Interviewer: The target is a HEPN domain-containing protein: MDDFRDAAKRHLDDAQLLFTHTPQRLANASHLFGLSAECSLKAIAKYLTHTAHFGGRNGHIPGLFSELKNVSPAMAGNAALAEKIVALEPQFAHWNVNQRYTPQDRFTTAKTTQECTGAHDAYRLMTNCLGGLA

The starting minibinder is: SEIFARFSKLSAKLVAAEENGGKGAEELARELDAFEAEVDRSPEDKEELRRVAQLPQDLKDELARFRASQ

A model of the two together, with the target as the first chain:
């Protein structure tokens, strides 16, 4: 059984470890920051809609953001949350799950910094939304 | 902290410059030099950024590599 809250934390912590390593391990840090954000978003969506069907391209960024917009009626009673979710999308503008096959030298500190910020913001948003439930 | 937010903002400007063919790159280079000078004058800020390996030189080096590739 999937546990998106646990996975979000694990991926965030591992991404942070790789990002703060000397030398920085940018390719896998970027990959895991994106996966952590996906898990945080899925945890929020599951909480709001009681469904976990995010398969295929819509189960990964960038398609996941499009899918979350499609469930916006469920978020209508939570406009502040919806706005914060939409605000995350630019921080992952250059993230795609297929980048896990991209050569290491194509990854940059600037891109990974944006994803780091986005993943921490997504995680904080998820924990606030779920009320700190373990 | 405020210093991490400033680092992140400069990183976002660098991503934007890389997307737009280097528009604003000379100004961003000056902003990065000024930011590095501010960090160097603050041992606390320098240690905070060093602790997480988010050093101003990393962004400066990335910008220089991008400009050389244009």
């Amino acid at each position: 059984m999937d546990d998106f809250r646990d996975a979000a934390k694990r991926h965030l912590d591992d991404a942070q470890l790789l990002f703060t390593h000397t030398p920085q391990r940018l390719a896998n840090a970027s990959h895991l920051f994106g996966l952590s954000a996906e898990c945080s978003l899925k945890a929020i969506a599951k909480y709001l809609t009681h469904t976990a069907h995010f398969g295929g391209r819509n189960g990964h960024i960038p398609g996941l953001f499009s899918e979350l917009k499609n469930v916006s009626p469920a978020m209508a009673g939570n406009a502040a949350l919806a706005e914060k979710i939409v605000a995350l999308e630019p921080q992952f503008a250059h993230w795609n799950v297929n980048q896990r096959y991209t050569p290491q030298d194509r990854f940059t500190t600037a891109k990974t910094t944006q994803e780091c910020t986005g993943a921490h913001d997504a995680y904080r948003l998820m924990t606030n939304c779920l009320g700190g439930l373990a | 902290s405020e210093i991490f937010a400033r680092f992140s903002k400069l990183s976002a400007k660098l991503v934007a410059a890389e997307e737009n063919g280097g528009k604003g790159a000379e100004e961003l280079a000056r902003e990065l030099d000024a930011f590095e000078a501010e960090v160097d004058r603050s041992p606390e800020d320098k240690e905070e950024l060093r602790r997480v390996a988010q050093l101003p030189q990393d962004l400066k080096d990335e910008l220089a590599r991008f400009r050389a590739s244009q």

Designer: All structures and binding changes here are computed from predicted interfaces, not measured.

Interviewer: The first candidate is E62A. Binder Glu62 rests against the target's Thr108 and Ala110, hydrogen-bonding to Thr108 and the backbone of Thr109 and Ala110. Is this likely to harm binding?

Designer: Yes, likely very harmful. The binder has no dependable predicted placement, probably because alanine cannot replace the carboxylate's hydrogen bonds. The start remains the working design.

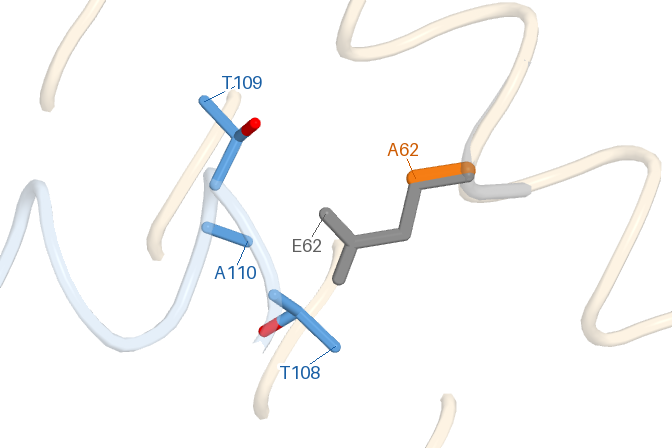
E62A is shown with the old side chain in gray, the new in orange, and target Thr108, Thr109 and Ala110 in blue. These views use one predicted model apiece and draw its polar contacts as dashes; some don't hold up in repeat predictions, and the text doesn't count them.

Interviewer: Phe7, in the binder's first helix, leans on target Thr113. Is F7R bad news?

Designer: Yes, predicted binding suffers badly, and the docking becomes uncertain. A long, charged side chain may be hard to accommodate beside that threonine.

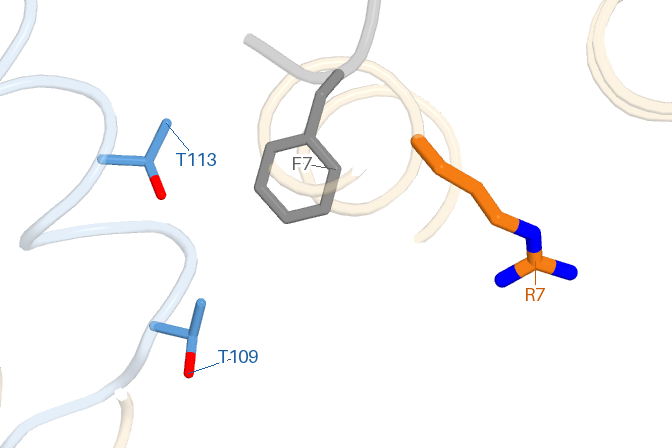
F7R is shown with target Thr109 and Thr113.

Interviewer: On the same helix, Ser11 touches target Ala110 and Thr113. Does S11A leave binding unchanged?

Designer: No, predicted binding goes up, and S11A enters the working design. Alanine keeps those contacts, though binder Val52 loses target Thr20 and binder Gln54 loses target Phe19. Alanine favors helices, and probably suits the neighboring methyl groups better than a hydroxyl does.

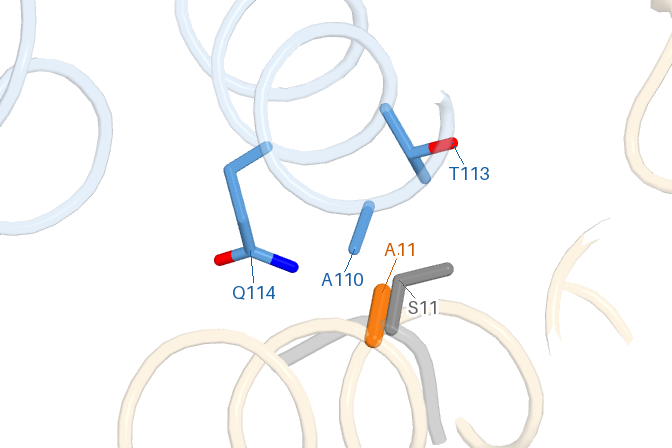
S11A is shown with target Ala110, Thr113 and Gln114.

Interviewer: Ala53, in a binder loop, sits against target Thr20. Is A53K likely to hurt?

Designer: Yes, likely a great deal. No reliable complex emerges, perhaps because lysine is too long to fit against that target helix.

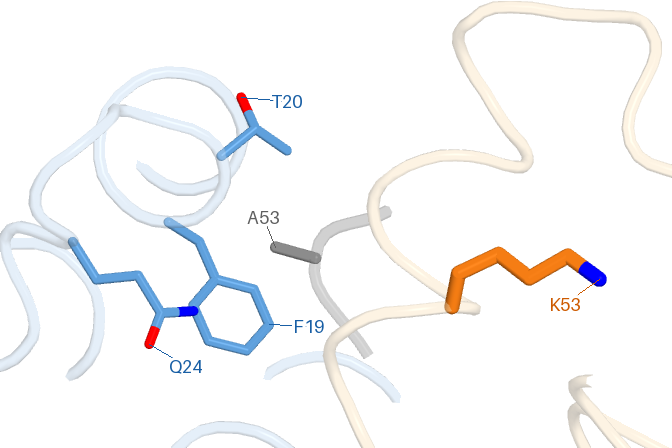
A53K is shown with target Phe19, Thr20 and Gln24.

Interviewer: Binder Ala11 now lies against target Ala110 and Thr113. Real talk, is A11W bad news?

Designer: Yes, modelled binding falls sharply, with no convincing arrangement of the partners. Tryptophan's rings probably overfill the space between the helices.

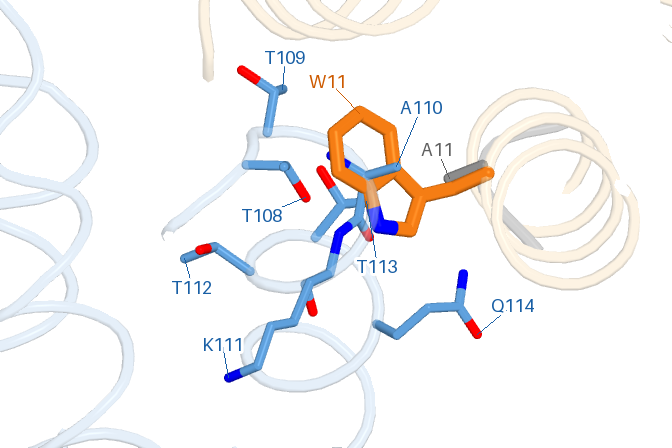
A11W is shown with the target stretch from Thr108 to Gln114.

Interviewer: A11G instead removes the methyl group facing target Ala110 and Thr113. Does binding stay the same?

Designer: No, it is predicted to drop steeply, and the binder's position is unclear. Glycine likely gives up useful packing and loosens the helix, so smallness alone seems insufficient.

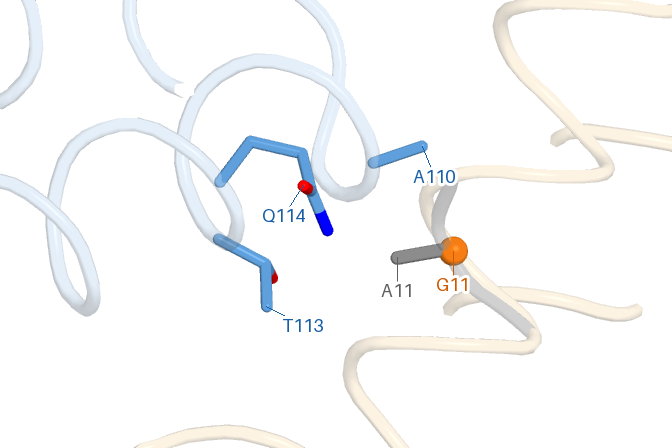
A11G is shown with target Ala110, Thr113 and Gln114.

Interviewer: Glu19, farther along the binder's first helix, touches His94 in a target loop. Is E19Y likely to be harmful?

Designer: Yes, likely severely so, and the prediction settles on no clear fit. An acidic group may partner histidine here in a way a bulky, neutral ring cannot.

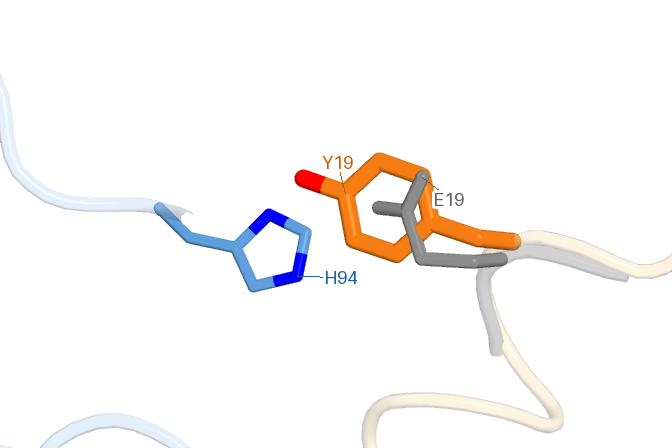
E19Y is shown with target His94.

Interviewer: Back at binder Ala11, beside target Ala110 and Thr113, does A11R spell trouble?

Designer: Yes, expected binding suffers greatly, without a trustworthy docking. Arginine probably brings too much bulk, plus a charge, to a snug spot.

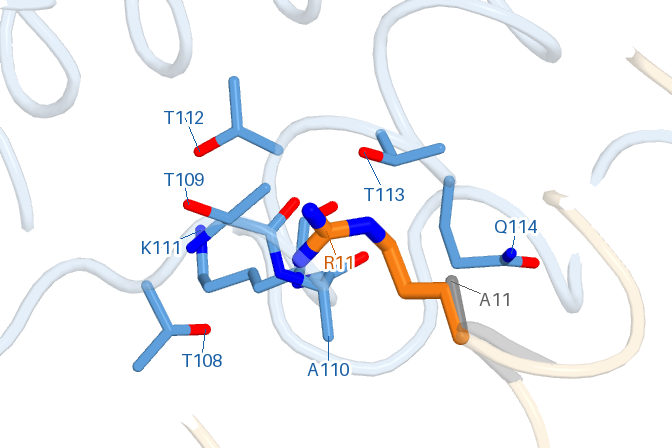
A11R is shown with target residues Thr108 through Gln114.

Interviewer: With Ala11 in place, binder Glu62 still hydrogen-bonds to target Thr108 and the backbone of Thr109 and Ala110. Does E62A leave binding unchanged here?

Designer: No, computed binding goes far down, and the placement is again doubtful. The gain from S11A apparently cannot cover the loss of those bonds.

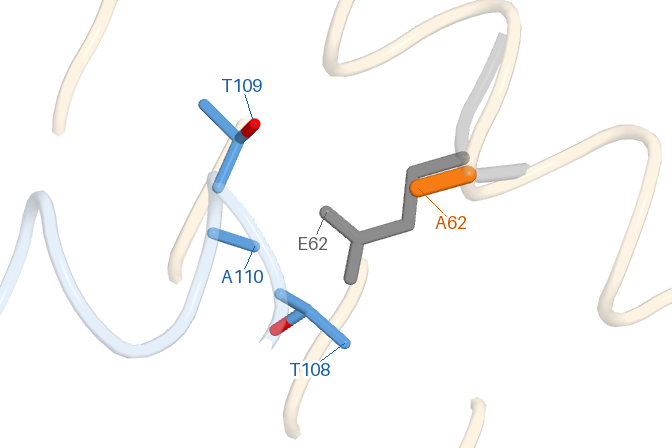
E62A is shown with target Thr108, Thr109 and Ala110.

Interviewer: Val15, in the binder's first helix, contacts target Ala110. Is V15K likely to do damage?

Designer: Yes, heavy damage is predicted, with no well-defined complex. Lysine replaces a compact hydrophobic contact and may be repelled by the target's nearby Lys111.

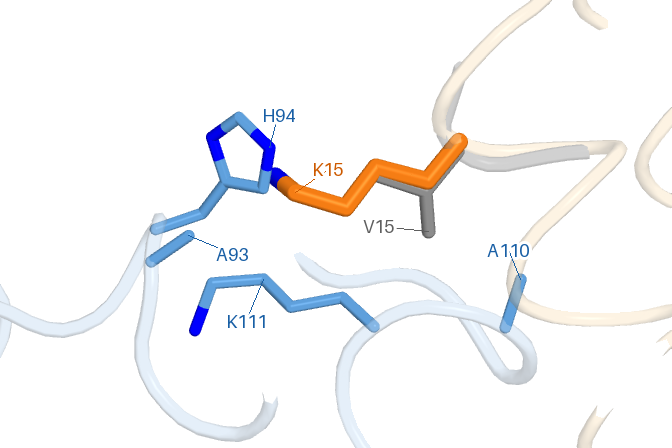
V15K is shown with target His94, Ala110 and Lys111.

Interviewer: Binder Phe7 still leans on target Thr113. Is F7S bad news?

Designer: No, good news: predicted binding rises greatly, and F7S joins S11A in the working design. Serine only grazes Thr113, but binder Ser8, Val15 and Val52 gain contacts with target Thr117, Lys111 and Gln16, respectively. Meanwhile, binder Asp58 leaves target Thr109, and binder Glu62 loses its hydrogen bond to target Thr108. A small residue may let the binder settle in a way that neither phenylalanine nor arginine allows.

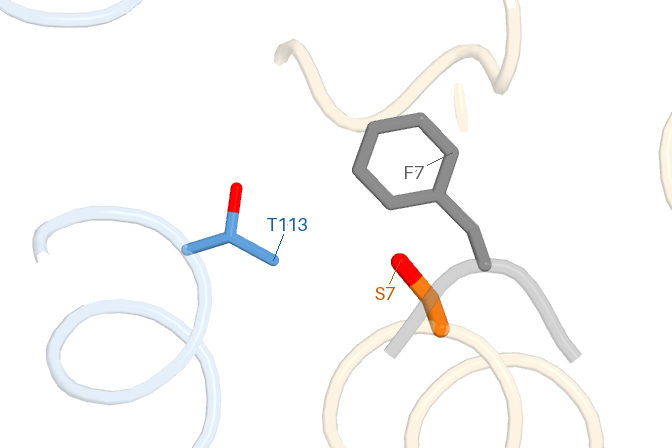
F7S is shown with target Thr113.

Interviewer: Binder Glu62 now touches target Thr108 and Ala110, keeping its bonds to the backbone of Thr109 and Ala110. Is binding unaffected by E62A in this setting?

Designer: No, it drops sharply in the prediction, which again offers no secure placement. That suggests the backbone bonds matter in their own right. Exposed amide groups at the start of a helix are natural partners for a carboxylate.

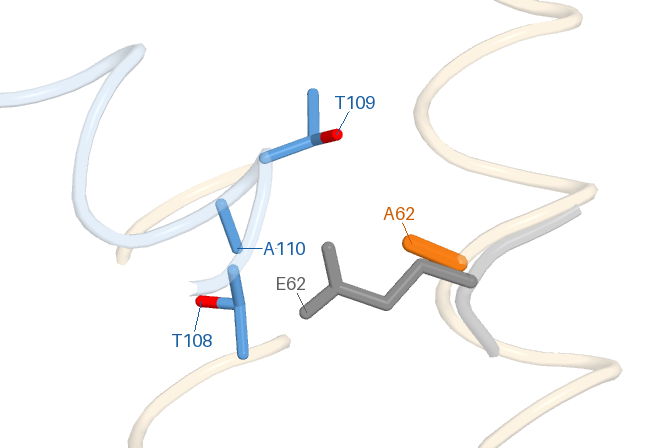
E62A is shown beside target Thr108, Thr109 and Ala110.

Interviewer: The binder's loop residue Gln54 touches target Thr113 and hydrogen-bonds to Thr117. Is Q54Y likely to be harmful?

Designer: Yes, likely very harmful, and the complex is too uncertain to assign contacts. A rigid ring probably cannot reproduce glutamine's hydrogen bond in that space.

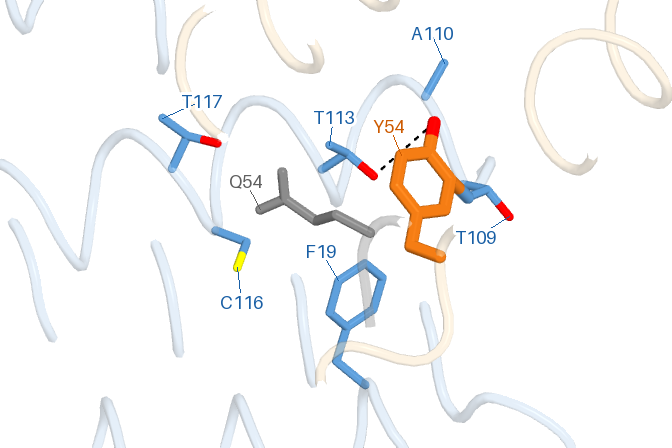
Q54Y is shown with target Phe19, Thr113, Cys116 and Thr117 among its neighbors.

Interviewer: Phe4, early in the binder's first helix, only brushes target Thr117. Real talk, is F4M bad news?

Designer: No, good news: modelled binding rises, and the working design takes this mutation too. Met4 nestles against target Thr117 and His120, and its backbone hydrogen-bonds to Thr117, although binder Glu62 stops packing against target Ala110. Flexible methionine may follow this surface better than a flat ring.

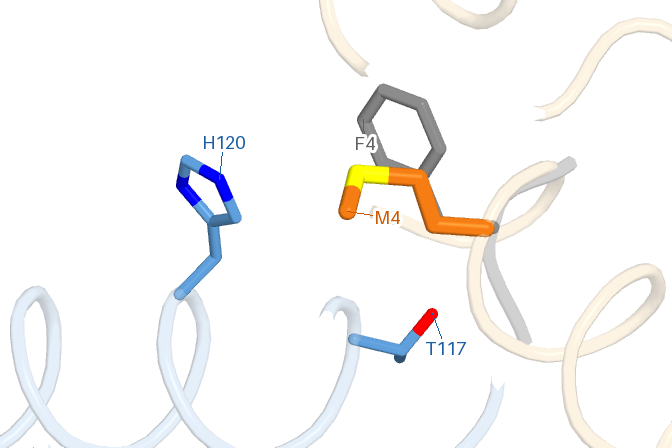
F4M is shown with target Thr117 and His120.

Interviewer: Ala12, midway along that binder helix, meets target Gln114. Does A12I leave binding unchanged?

Designer: No, predicted binding goes down a long way, with no credible fit. Branched isoleucine probably crowds the glutamine and holds the helices apart.

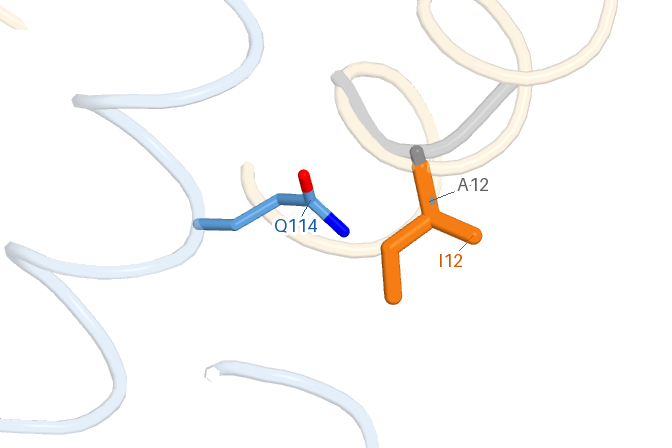
A12I is shown with target Gln114.

Interviewer: Binder Gln54 still contacts target Thr113 and bonds to Thr117. Is Q54L likely to hurt?

Designer: Yes, likely badly, and the docking is unresolved. Leucine is near glutamine in size, but its side chain cannot hydrogen-bond. Together with tyrosine's result, that points to a need for the amide.

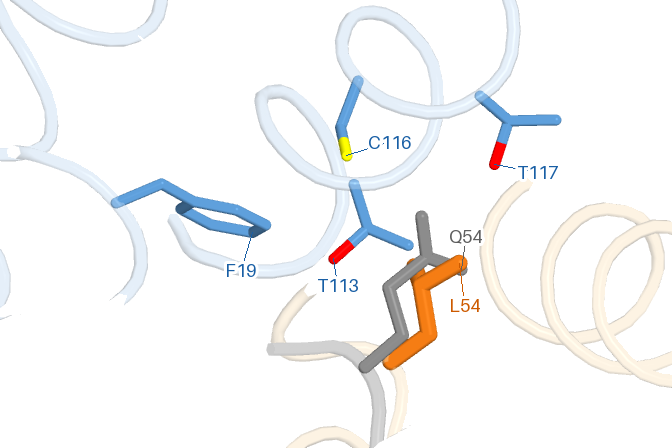
Q54L is shown with target Phe19, Thr113, Cys116 and Thr117.

Interviewer: Binder Glu19 now hydrogen-bonds to target His94. Is E19A bad news?

Designer: Yes, computed binding suffers heavily. Ala19 makes no consistent contact with the target. Since tyrosine also fares poorly, glutamate's reach and carboxylate probably both matter.

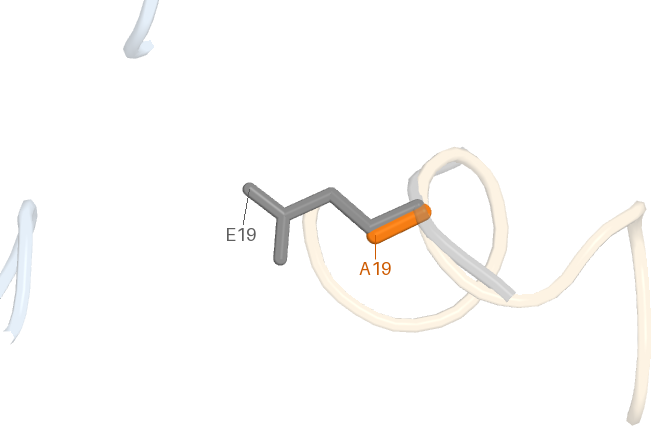
E19A is shown with no target residue close enough to draw.

Interviewer: Which candidate ranks highest overall?

Designer: The one carrying F4M, F7S and S11A. It is predicted to bind far better than the start, with a confidently modelled interface: SEIMARSSKLAAKLVAAEENGGKGAEELARELDAFEAEVDRSPEDKEELRRVAQLPQDLKDELARFRASQ

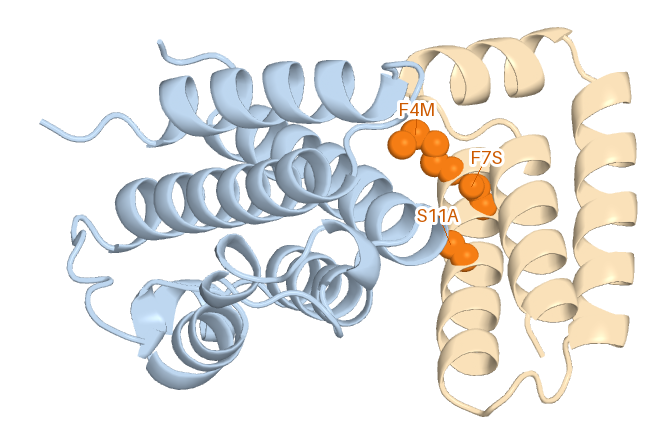
The whole final complex is shown with the target in pale blue, the binder in pale orange, and the F4M, F7S and S11A side chains as orange spheres.

Interviewer: So what does this target want from a binder?

Designer: The predictions favor a close fit along the target helix running from Thr109 through His120. On the binder, that means flexible, hydrophobic Met4, small Ser7, and alanines at 11 and 12, with nonpolar Leu14, Val15 and Leu59 around target Ala110. Binder Ala53 suits the surface at target Phe19 and Thr20.

They also favor keeping the binder's polar anchors: Glu62 for the backbone of target Thr109 and Ala110, Gln54 for target Thr117, and Glu19 for target His94. They argue against replacing those anchors with nonpolar or aromatic residues, adding bulk at binder positions 11 or 12, using glycine at 11, or putting long, positively charged side chains at 7, 11, 15 or 53.